Mutating a minibinder against an extracellular serine-rich protein from Diaporthe

Target sequence, possibly a single domain of the protein: MSVNTSLIFTPNEVQANPGDVLQFQFFLTNHTVTQSAGPSNPCSPLQDTVPGAIHSGFIPGAMLNNSDTVGAFDVMVQNKDPMYIYCAQGPHCQLGQVMVVNGKPGDLNAYKTAAKAAAGNTPGKVVAGGSVGRIPMANAIVPPA

Starting binder: VKRPSSILVRIISPAEALQSVSLRFGPRGSPDSVEIFLASARRARRRGQDLEIILIDERGRTERVR

In silico complex, binder last:
């Protein structure tokens, strides 16, 4: 049984205030942090209509036994409006690698359902809406006992 | 920790293909930012996401959240 098919943001539903910074960390395969318009147009980049919408570019995930650092993408929360995030790598969005920031009850499930049905998975064209960086592996993974 | 300045989420079971999300306070962070993000992280853990939650204060002191 392969639990490594669990393509997921952890956590995948969060509340945060304007001025807070969400730091995304990247493991194993390539991923993106990409903003969509939400359930109405999932797995498609909001950047096509809203310049500056979030897209991290493709960031290689850290190999857990080969890396001292982990790729990161830092996003400052601008307001309390819901943000709908997906990974644009391969079929990851349709497989459920989506996230909601500042959503209402039920928003995540609606977003997942719409994403599962999406015909394609499209990245943004430019890195925007956050900052690419790296952090120590020890800050990202629980050390073995 | 009395006044957390950030919440670090660490992955326990890294065999899954993951993107982890942590909160760091920006200049406008507030005590209720800790409460709302912490509630989100705890909810994810209750729903089976395999993560550790660590509160960190301005002095670098840490506290694991059960």
């Amino acid at each position: 049984m392969s639990v490594n098919t669990s393509l997921i943001f952890t956590p995948n539903e969060v509340q945060a205030n304007p001025g807070d910074v969400l730091q995304f960390q990247f493991f194993l395969t390539n991923h993106t942090v990409t903003q969509s318009a939400g359930p109405s147009n999932p797995c498609s980049p909001l950047q096509d209509t809203v310049p500056g919408a979030i897209h991290s570019g493709f960031i290689p995930g850290a190999m857990l036994n080969n890396s001292d650092t982990v790729g990161a993408f830092d996003v400052m929360v601008q307001n309390k409006d819901p943000m709908y995030i997906y990974c644009a790598q391969g079929p990851h969005c349709q497989l459920g690698q989506v996230m909601v920031v500042n959503g209402k009850p039920g928003d995540l499930n609606a977003y997942k359902t719409a994403a599962k049905a999406a015909a394609g998975n499209t990245p943004g064209k430019v890195v925007a809406g956050g900052s690419v960086g790296r952090i120590p592996m020890a800050n990202a993974i629980v050390p073995p006992a | 920790v009395k006044r957390p300045s950030s919440i670090l989420v660490r992955i326990i079971s890294p065999a899954e293909a993951l993107q982890s999300v942590s909160l760091r306070f920006g200049p406008r962070g507030s005590p209720d930012s800790v409460e709302i993000f912490l509630a989100s992280a705890r909810r994810a853990r209750r729903r089976g996401q395999d993560l550790e939650i660590i509160l960190i204060d301005e002095r670098g002191r840490t506290e694991r959240v059960r």

All structures and binding effects described here were computed, and none was measured.

Round 1. Ser13→Asp gave a predicted gain and was carried forward. Neither side chain held a lasting contact with the target from this binder loop, but the binder settled differently. Its Val9 reached target Thr10 and its Gln19 reached Leu7 and Thr29, while its Leu8 and Arg10 lost packing along target Asn139 to Ile141. The benefit was presumably indirect.

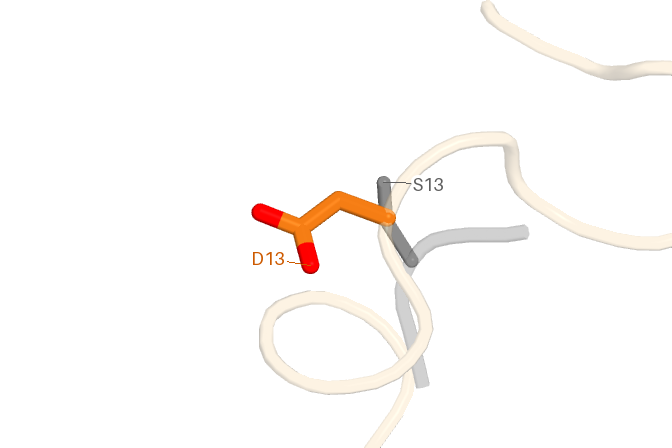
Ser13→Asp, with no target residue near enough to draw; close-ups show the old side chain in gray, the new in orange and target residues in blue. Dashes in these pictures mark polar contacts in a single prediction; the text goes by what most predictions agree on, which may be fewer bonds.

Round 2. Gln19→Leu was predicted to bind worse than the parent sequence and was dropped. In this binder loop, glutamine had rested against target Leu7 and Thr29 and made a backbone hydrogen bond to His31. Leucine only lay against His31. Nearby, binder Val21 lost its backbone bond to target Ile8 and its contact with Phe26, which suggests that the second strand was less well seated.

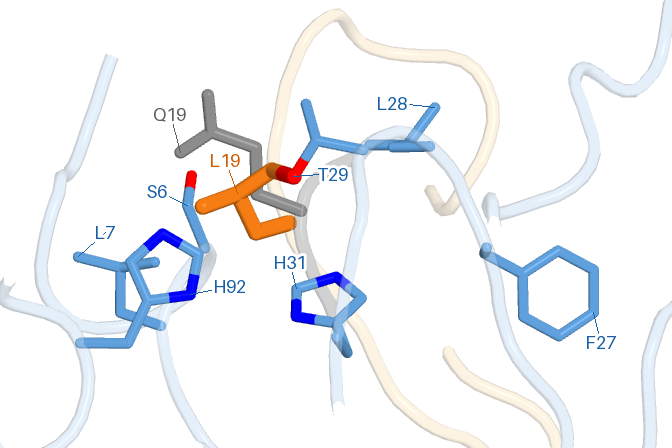
Gln19→Leu with target residues including Leu7, Thr29 and His31.

Round 3. Gln19→His/Arg28→Leu brought a large predicted loss, and neither mutation was kept. Histidine traded the glutamine's contacts for one with target Phe9. In the binder loop after the second strand, Leu28 lacked the backbone hydrogen bond that Arg28 had made to target Asp20. Both ends of the strand were disturbed, so either mutation could have been responsible.

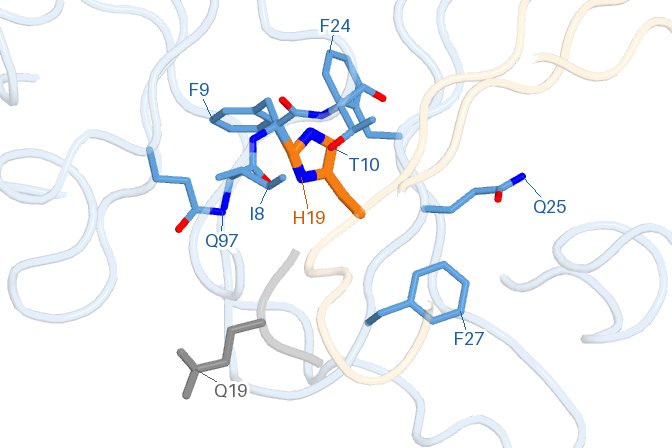
Gln19→His, with the old binder laid onto the new pose, near target Ile8, Phe9 and Phe27.

Round 4. Leu18→Ile/Phe37→Tyr was predicted to bind far worse and was discarded. Leu18, in the binder's first helix, had grazed target Ser6, Phe27 and Leu28, and Phe37, in the second helix, had leaned on Val14. The variant could not be placed reliably on the target. A β-branched residue in a helix or a hydroxyl at a nonpolar contact might each have been costly.

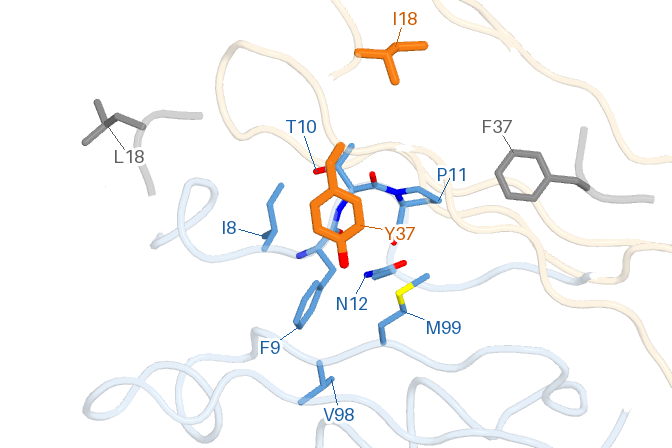
Leu18→Ile/Phe37→Tyr laid onto the earlier design's pose, with target Ile8 to Asn12, Val98 and Met99.

Round 5. A large predicted loss followed Ser22→Gly, so serine stayed. Ser22, in the binder's second strand, had paired backbone to backbone with target Gln25, whereas the variant had no dependable binding mode. Glycine can form the same bonds, but its flexibility may have destabilized the strand.

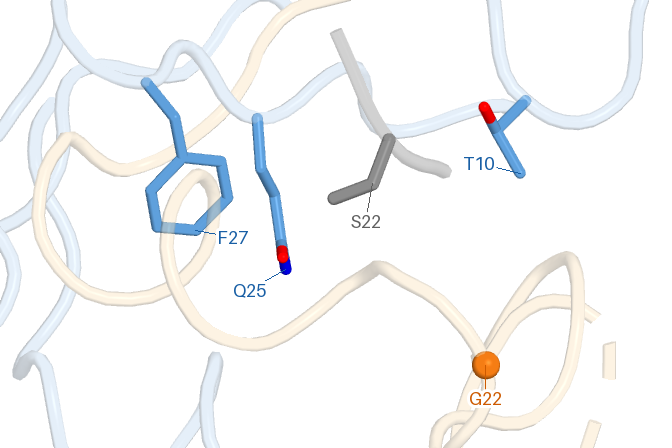
Ser22→Gly laid onto the earlier design's pose, with target Thr10, Gln25 and Phe27.

Round 6. Gly26→Ile was predicted to bind better and joined Asp13 in the parent sequence. This position, late in the binder's second strand, kept its backbone pairing with target Val21, and the new side chain also nestled against that valine. Isoleucine favors strands, so it plausibly stiffened the pairing while adding hydrophobic contact.

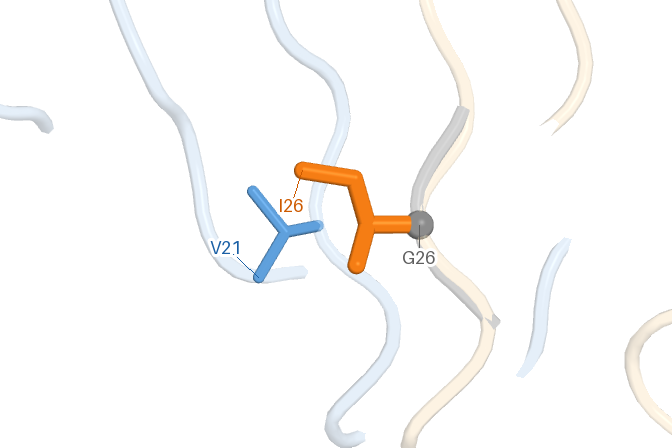
Gly26→Ile beside target Val21.

Round 7. Phe25→Trp/Gly29→Asp produced a large predicted loss and was set aside. On the binder's second strand, tryptophan retained the phenylalanine's contacts with target Asp20 and Leu22 and added a hydrogen bond to Asp20. In the following loop, Asp29 lost the backbone bond that glycine had made to Asp20. A carboxylate near that acidic target residue may have been unfavorable, although the bulkier ring could also have contributed.

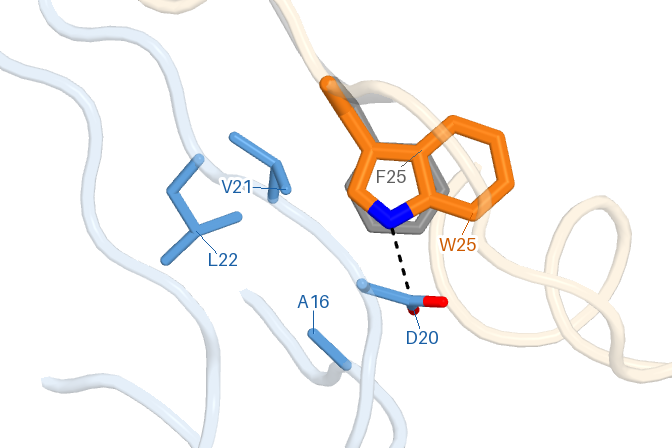
Phe25→Trp with target Ala16, Asp20, Val21 and Leu22.

Round 8. Ile11→Pro/Gln19→Leu yielded a predicted gain, and both mutations entered the parent sequence. In the binder's first strand, Ile11 had touched target Ile8 and Thr10, and proline kept only Thr10. Binder position 19 exchanged a backbone hydrogen bond to target Ser6 for nonpolar contact with Leu28, and binder Leu18 gained backbone pairing with that same leucine. Since Leu19 alone had been a predicted loss in round 2, its effect apparently depended on context, perhaps on Pro11 or Ile26. Proline was not tried alone.

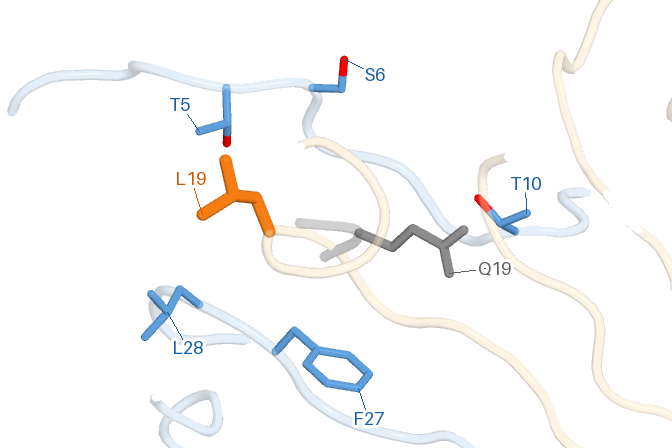
Gln19→Leu with target residues including Ser6, Phe27 and Leu28.

Round 9. Ser33→Ala left predicted binding essentially unchanged and was not adopted. The serine, in the binder's second helix, had hydrogen-bonded to target Asn17 and Asp20, which alanine merely brushed. Those bonds seemed dispensable, though new backbone bonds from binder Leu19 to target Thr29 and His31 may have compensated.

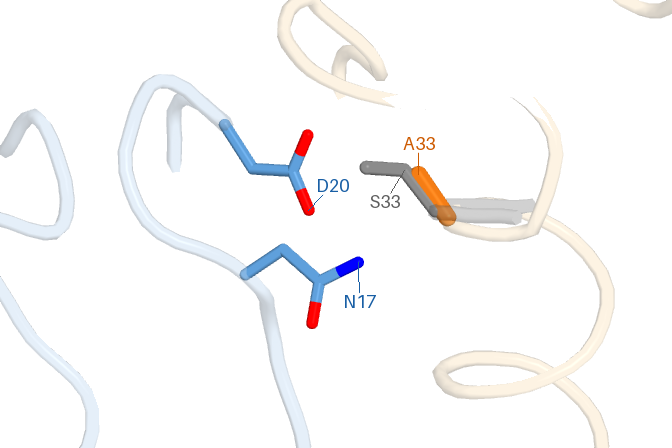
Ser33→Ala with target Asn17 and Asp20.

Round 10. With Val21→Ile the prediction hardly moved, and valine was retained. Both residues, early in the binder's second strand, paired with the backbone of target Ile8 and Thr10 and sat among Phe9, Phe24, Phe26 and His31. This aromatic pocket appeared to accept an extra carbon without rewarding it.

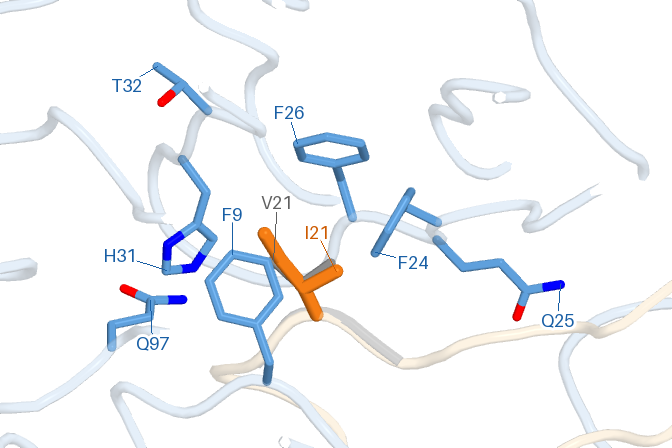
Val21→Ile with target residues including Phe9, Phe24, Phe26 and His31.

Round 11. Ser22→Lys was predicted to bind much worse and was rejected. As with glycine, no credible complex emerged to preserve this strand residue's pairing with target Gln25. A backbone contact does not explain why both replacements fared badly, but the site may need a small side chain that still restrains the strand.

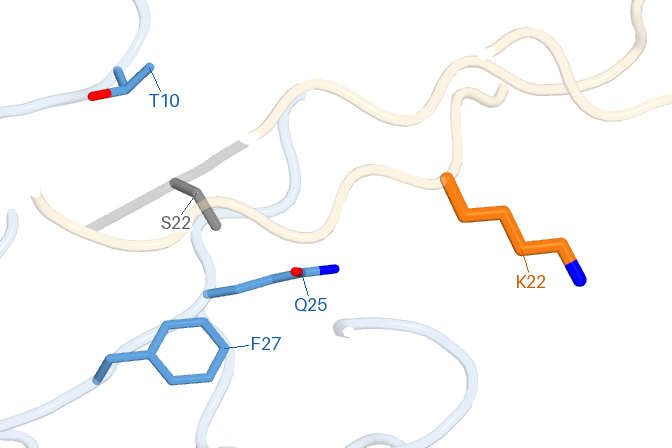
Ser22→Lys laid onto the earlier design's pose, with target Thr10, Gln25 and Phe27.

Round 12. Glu16→His/Leu23→Ser came out as a large predicted loss and went no further. Glu16, in the binder's first helix, had touched target Ser6. Leu23, in the second strand, had paired with the backbone of target Thr10 and lain against Pro11, Leu22, Gln23 and Phe24. The variant's placement was too uncertain to show new contacts. Removing leucine from a largely hydrophobic site was the likelier cause, though it was not isolated.

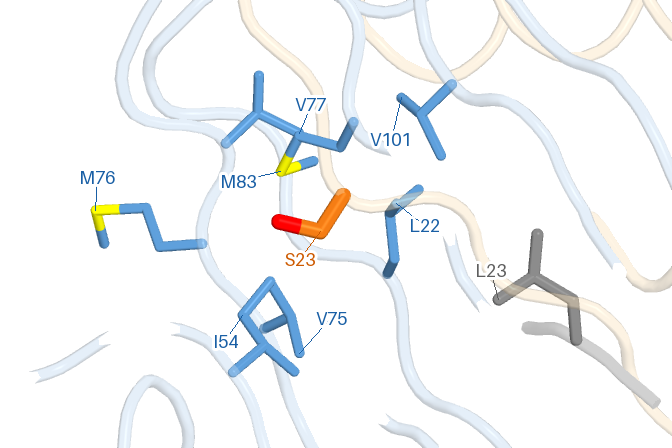
Leu23→Ser laid onto the earlier design's pose, with target residues including Leu22, Val75 and Met83.

Round 13. Leu23→Ile made no appreciable predicted difference, so the parent sequence stood. Isoleucine preserved the strand's backbone bond to target Thr10 and its contacts with Pro11, Leu22 and Phe24, while exchanging Gln23 for Met99. Size and hydrophobicity seemed to matter more here than branching.

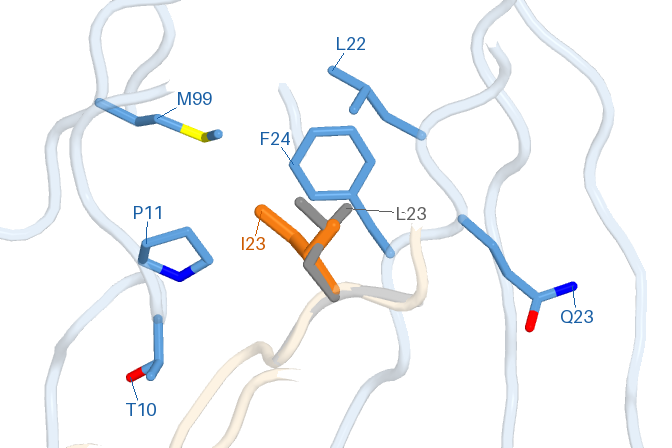
Leu23→Ile with target residues including Pro11, Leu22, Phe24 and Met99.

Round 14. Arg10→Tyr was predicted to bind about as well as the parent sequence and was not kept. From the binder's first strand, tyrosine still hydrogen-bonded to the backbone of target Val142 but no longer lay against that residue. The arginine's positive charge therefore appeared unnecessary.

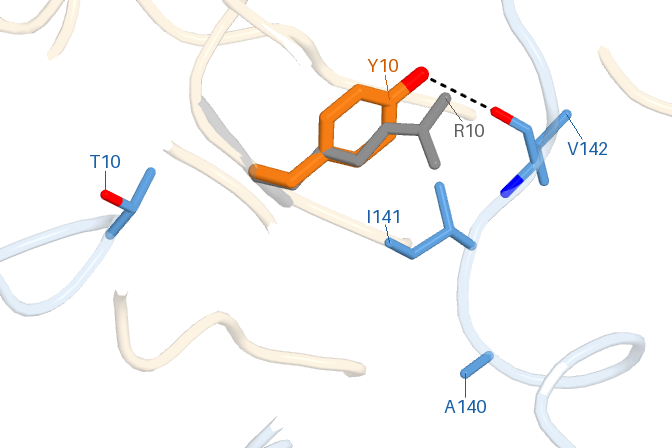
Arg10→Tyr with target Thr10, Ala140, Ile141 and Val142.

Round 15. Val21→Trp/Ser40→Leu led to a large predicted loss and was abandoned. Binder position 21 lost its backbone pairing with target Ile8 and Thr10. The tryptophan kept Phe24 but reached toward Thr32, Val33, Ile85 to Cys87 and Gln97, and the binder moved. In the second helix, Leu40 still met target Val14 but lacked the serine's hydrogen bond to the Gln15 backbone. Overfilling the aromatic pocket was a plausible cause, as was losing that bond.

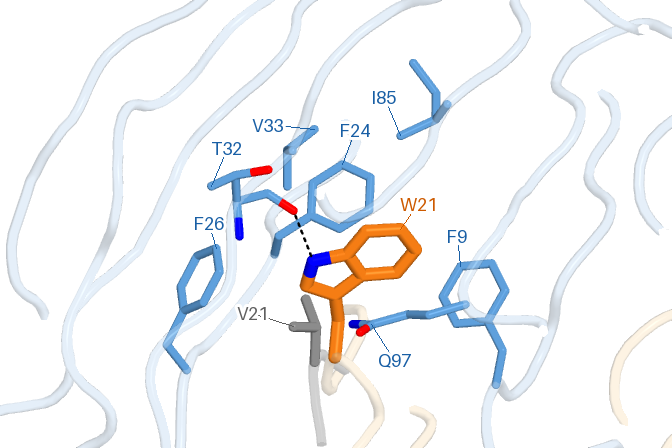
Val21→Trp with target residues including Phe24, Thr32, Val33 and Ile85.

Round 16. Ala44→Tyr registered a predicted loss, and alanine remained. From the binder's second helix, alanine had only skimmed target Pro11, Asn12 and Glu13. Tyrosine pressed against Pro11 and Asn12 and hydrogen-bonded to Asn12, but binder Gln49 lost its bond to the target Phe9 backbone and its contact with Pro11. Binder Leu18 also left target Phe27. The ring may have displaced more useful contacts than it made.

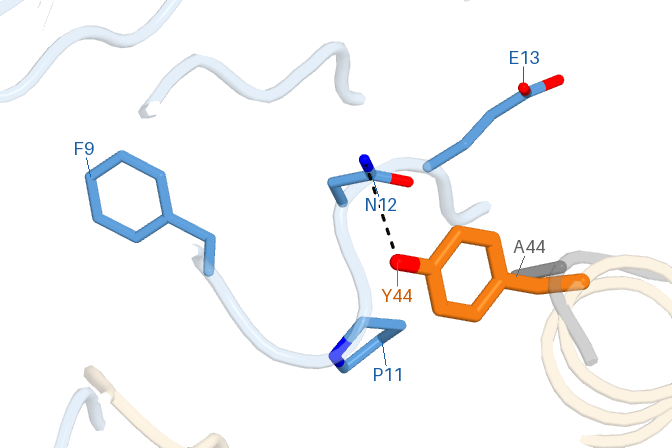
Ala44→Tyr with target Phe9, Pro11, Asn12 and Glu13.

Round 17. Leu23→Tyr/Asp32→Glu was predicted to bind far worse and was not carried forward. Tyrosine stayed among target Pro11, Leu22 and Phe24 and hydrogen-bonded to the Pro11 backbone, but the strand's pairing with Thr10 disappeared, as did that of binder Ser20 with target Phe27. In the binder loop before the second helix, Glu32 lost the aspartate's hydrogen bond to target Asn17. The larger ring may have pried the strand away, although the two mutations could not be separated.

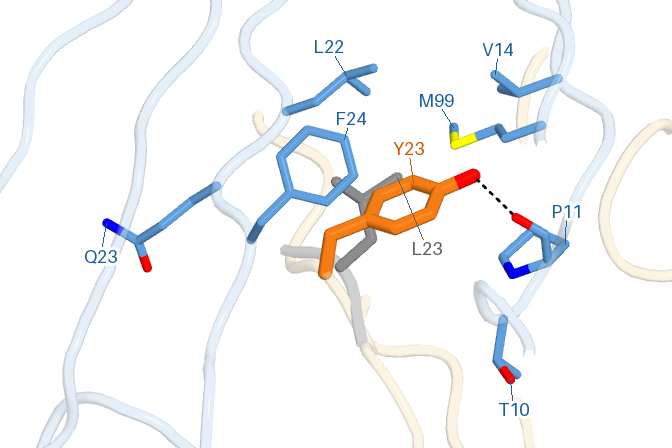
Leu23→Tyr with target residues including Thr10, Pro11, Leu22 and Phe24.

Round 18. Leu51→Ile was neutral in the prediction, and leucine was left in place. In the binder's third strand, leucine had touched target Thr10 and Pro11, whereas isoleucine reached only Thr10. The contact with Pro11 seemed to contribute little.

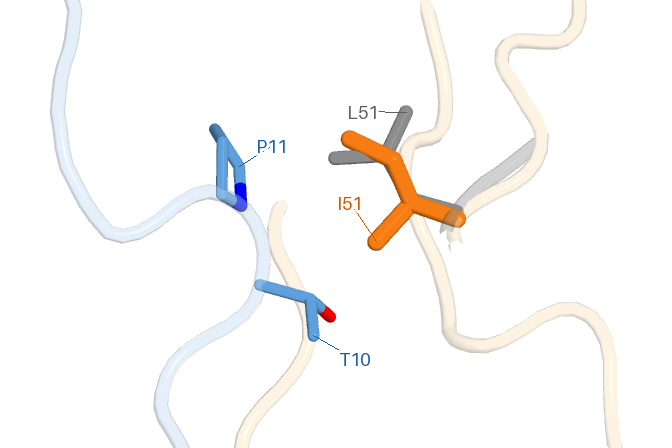
Leu51→Ile with target Thr10 and Pro11.

The best design was the one from round 8, carrying Ile11→Pro/Ser13→Asp/Gln19→Leu/Gly26→Ile. It was predicted to bind far better than the starting binder, and its interface was modelled with confidence.

Final sequence: VKRPSSILVRPIDPAEALLSVSLRFIPRGSPDSVEIFLASARRARRRGQDLEIILIDERGRTERVR

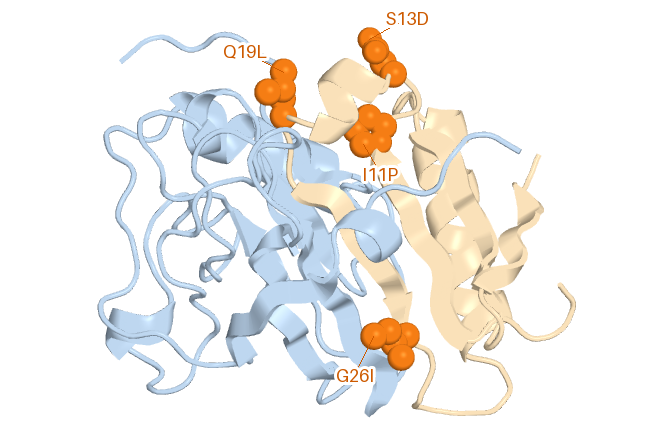
The whole final complex, with the target in pale blue, the binder in pale orange and side chains that differ from the start as orange spheres.

For this target, the predictions favored a binder whose second strand paired on one side with target Ile8 and Thr10 and on the other with Val21, Gln23 and Gln25. Along that strand, they favored medium aliphatic side chains: Val or Ile at binder position 21 in the aromatic pocket, Leu or Ile at 23 by target Leu22 and Phe24, and Ile at 26 against target Val21. Position 22 did best as Ser. Asp13 helped without touching the target, and Leu19 against target Leu28 was favored only in the design that also had Pro11 and Ile26.

Around the strand, the favored design kept binder Arg28, Gly29 and Asp32 bonded to target Asp20 or Asn17, Phe37 and Ser40 by target Val14, and Phe25 by Leu22, though these were only changed in paired mutations. Binder positions 10, 33 and 51 tolerated the replacements tried. The predictions argued against Gly or Lys at 22 and Tyr at 44 and, less certainly, against large aromatics at 21 and 23 or a small polar residue at 23. New side-chain contacts generally did not pay when existing backbone hydrogen bonds were lost.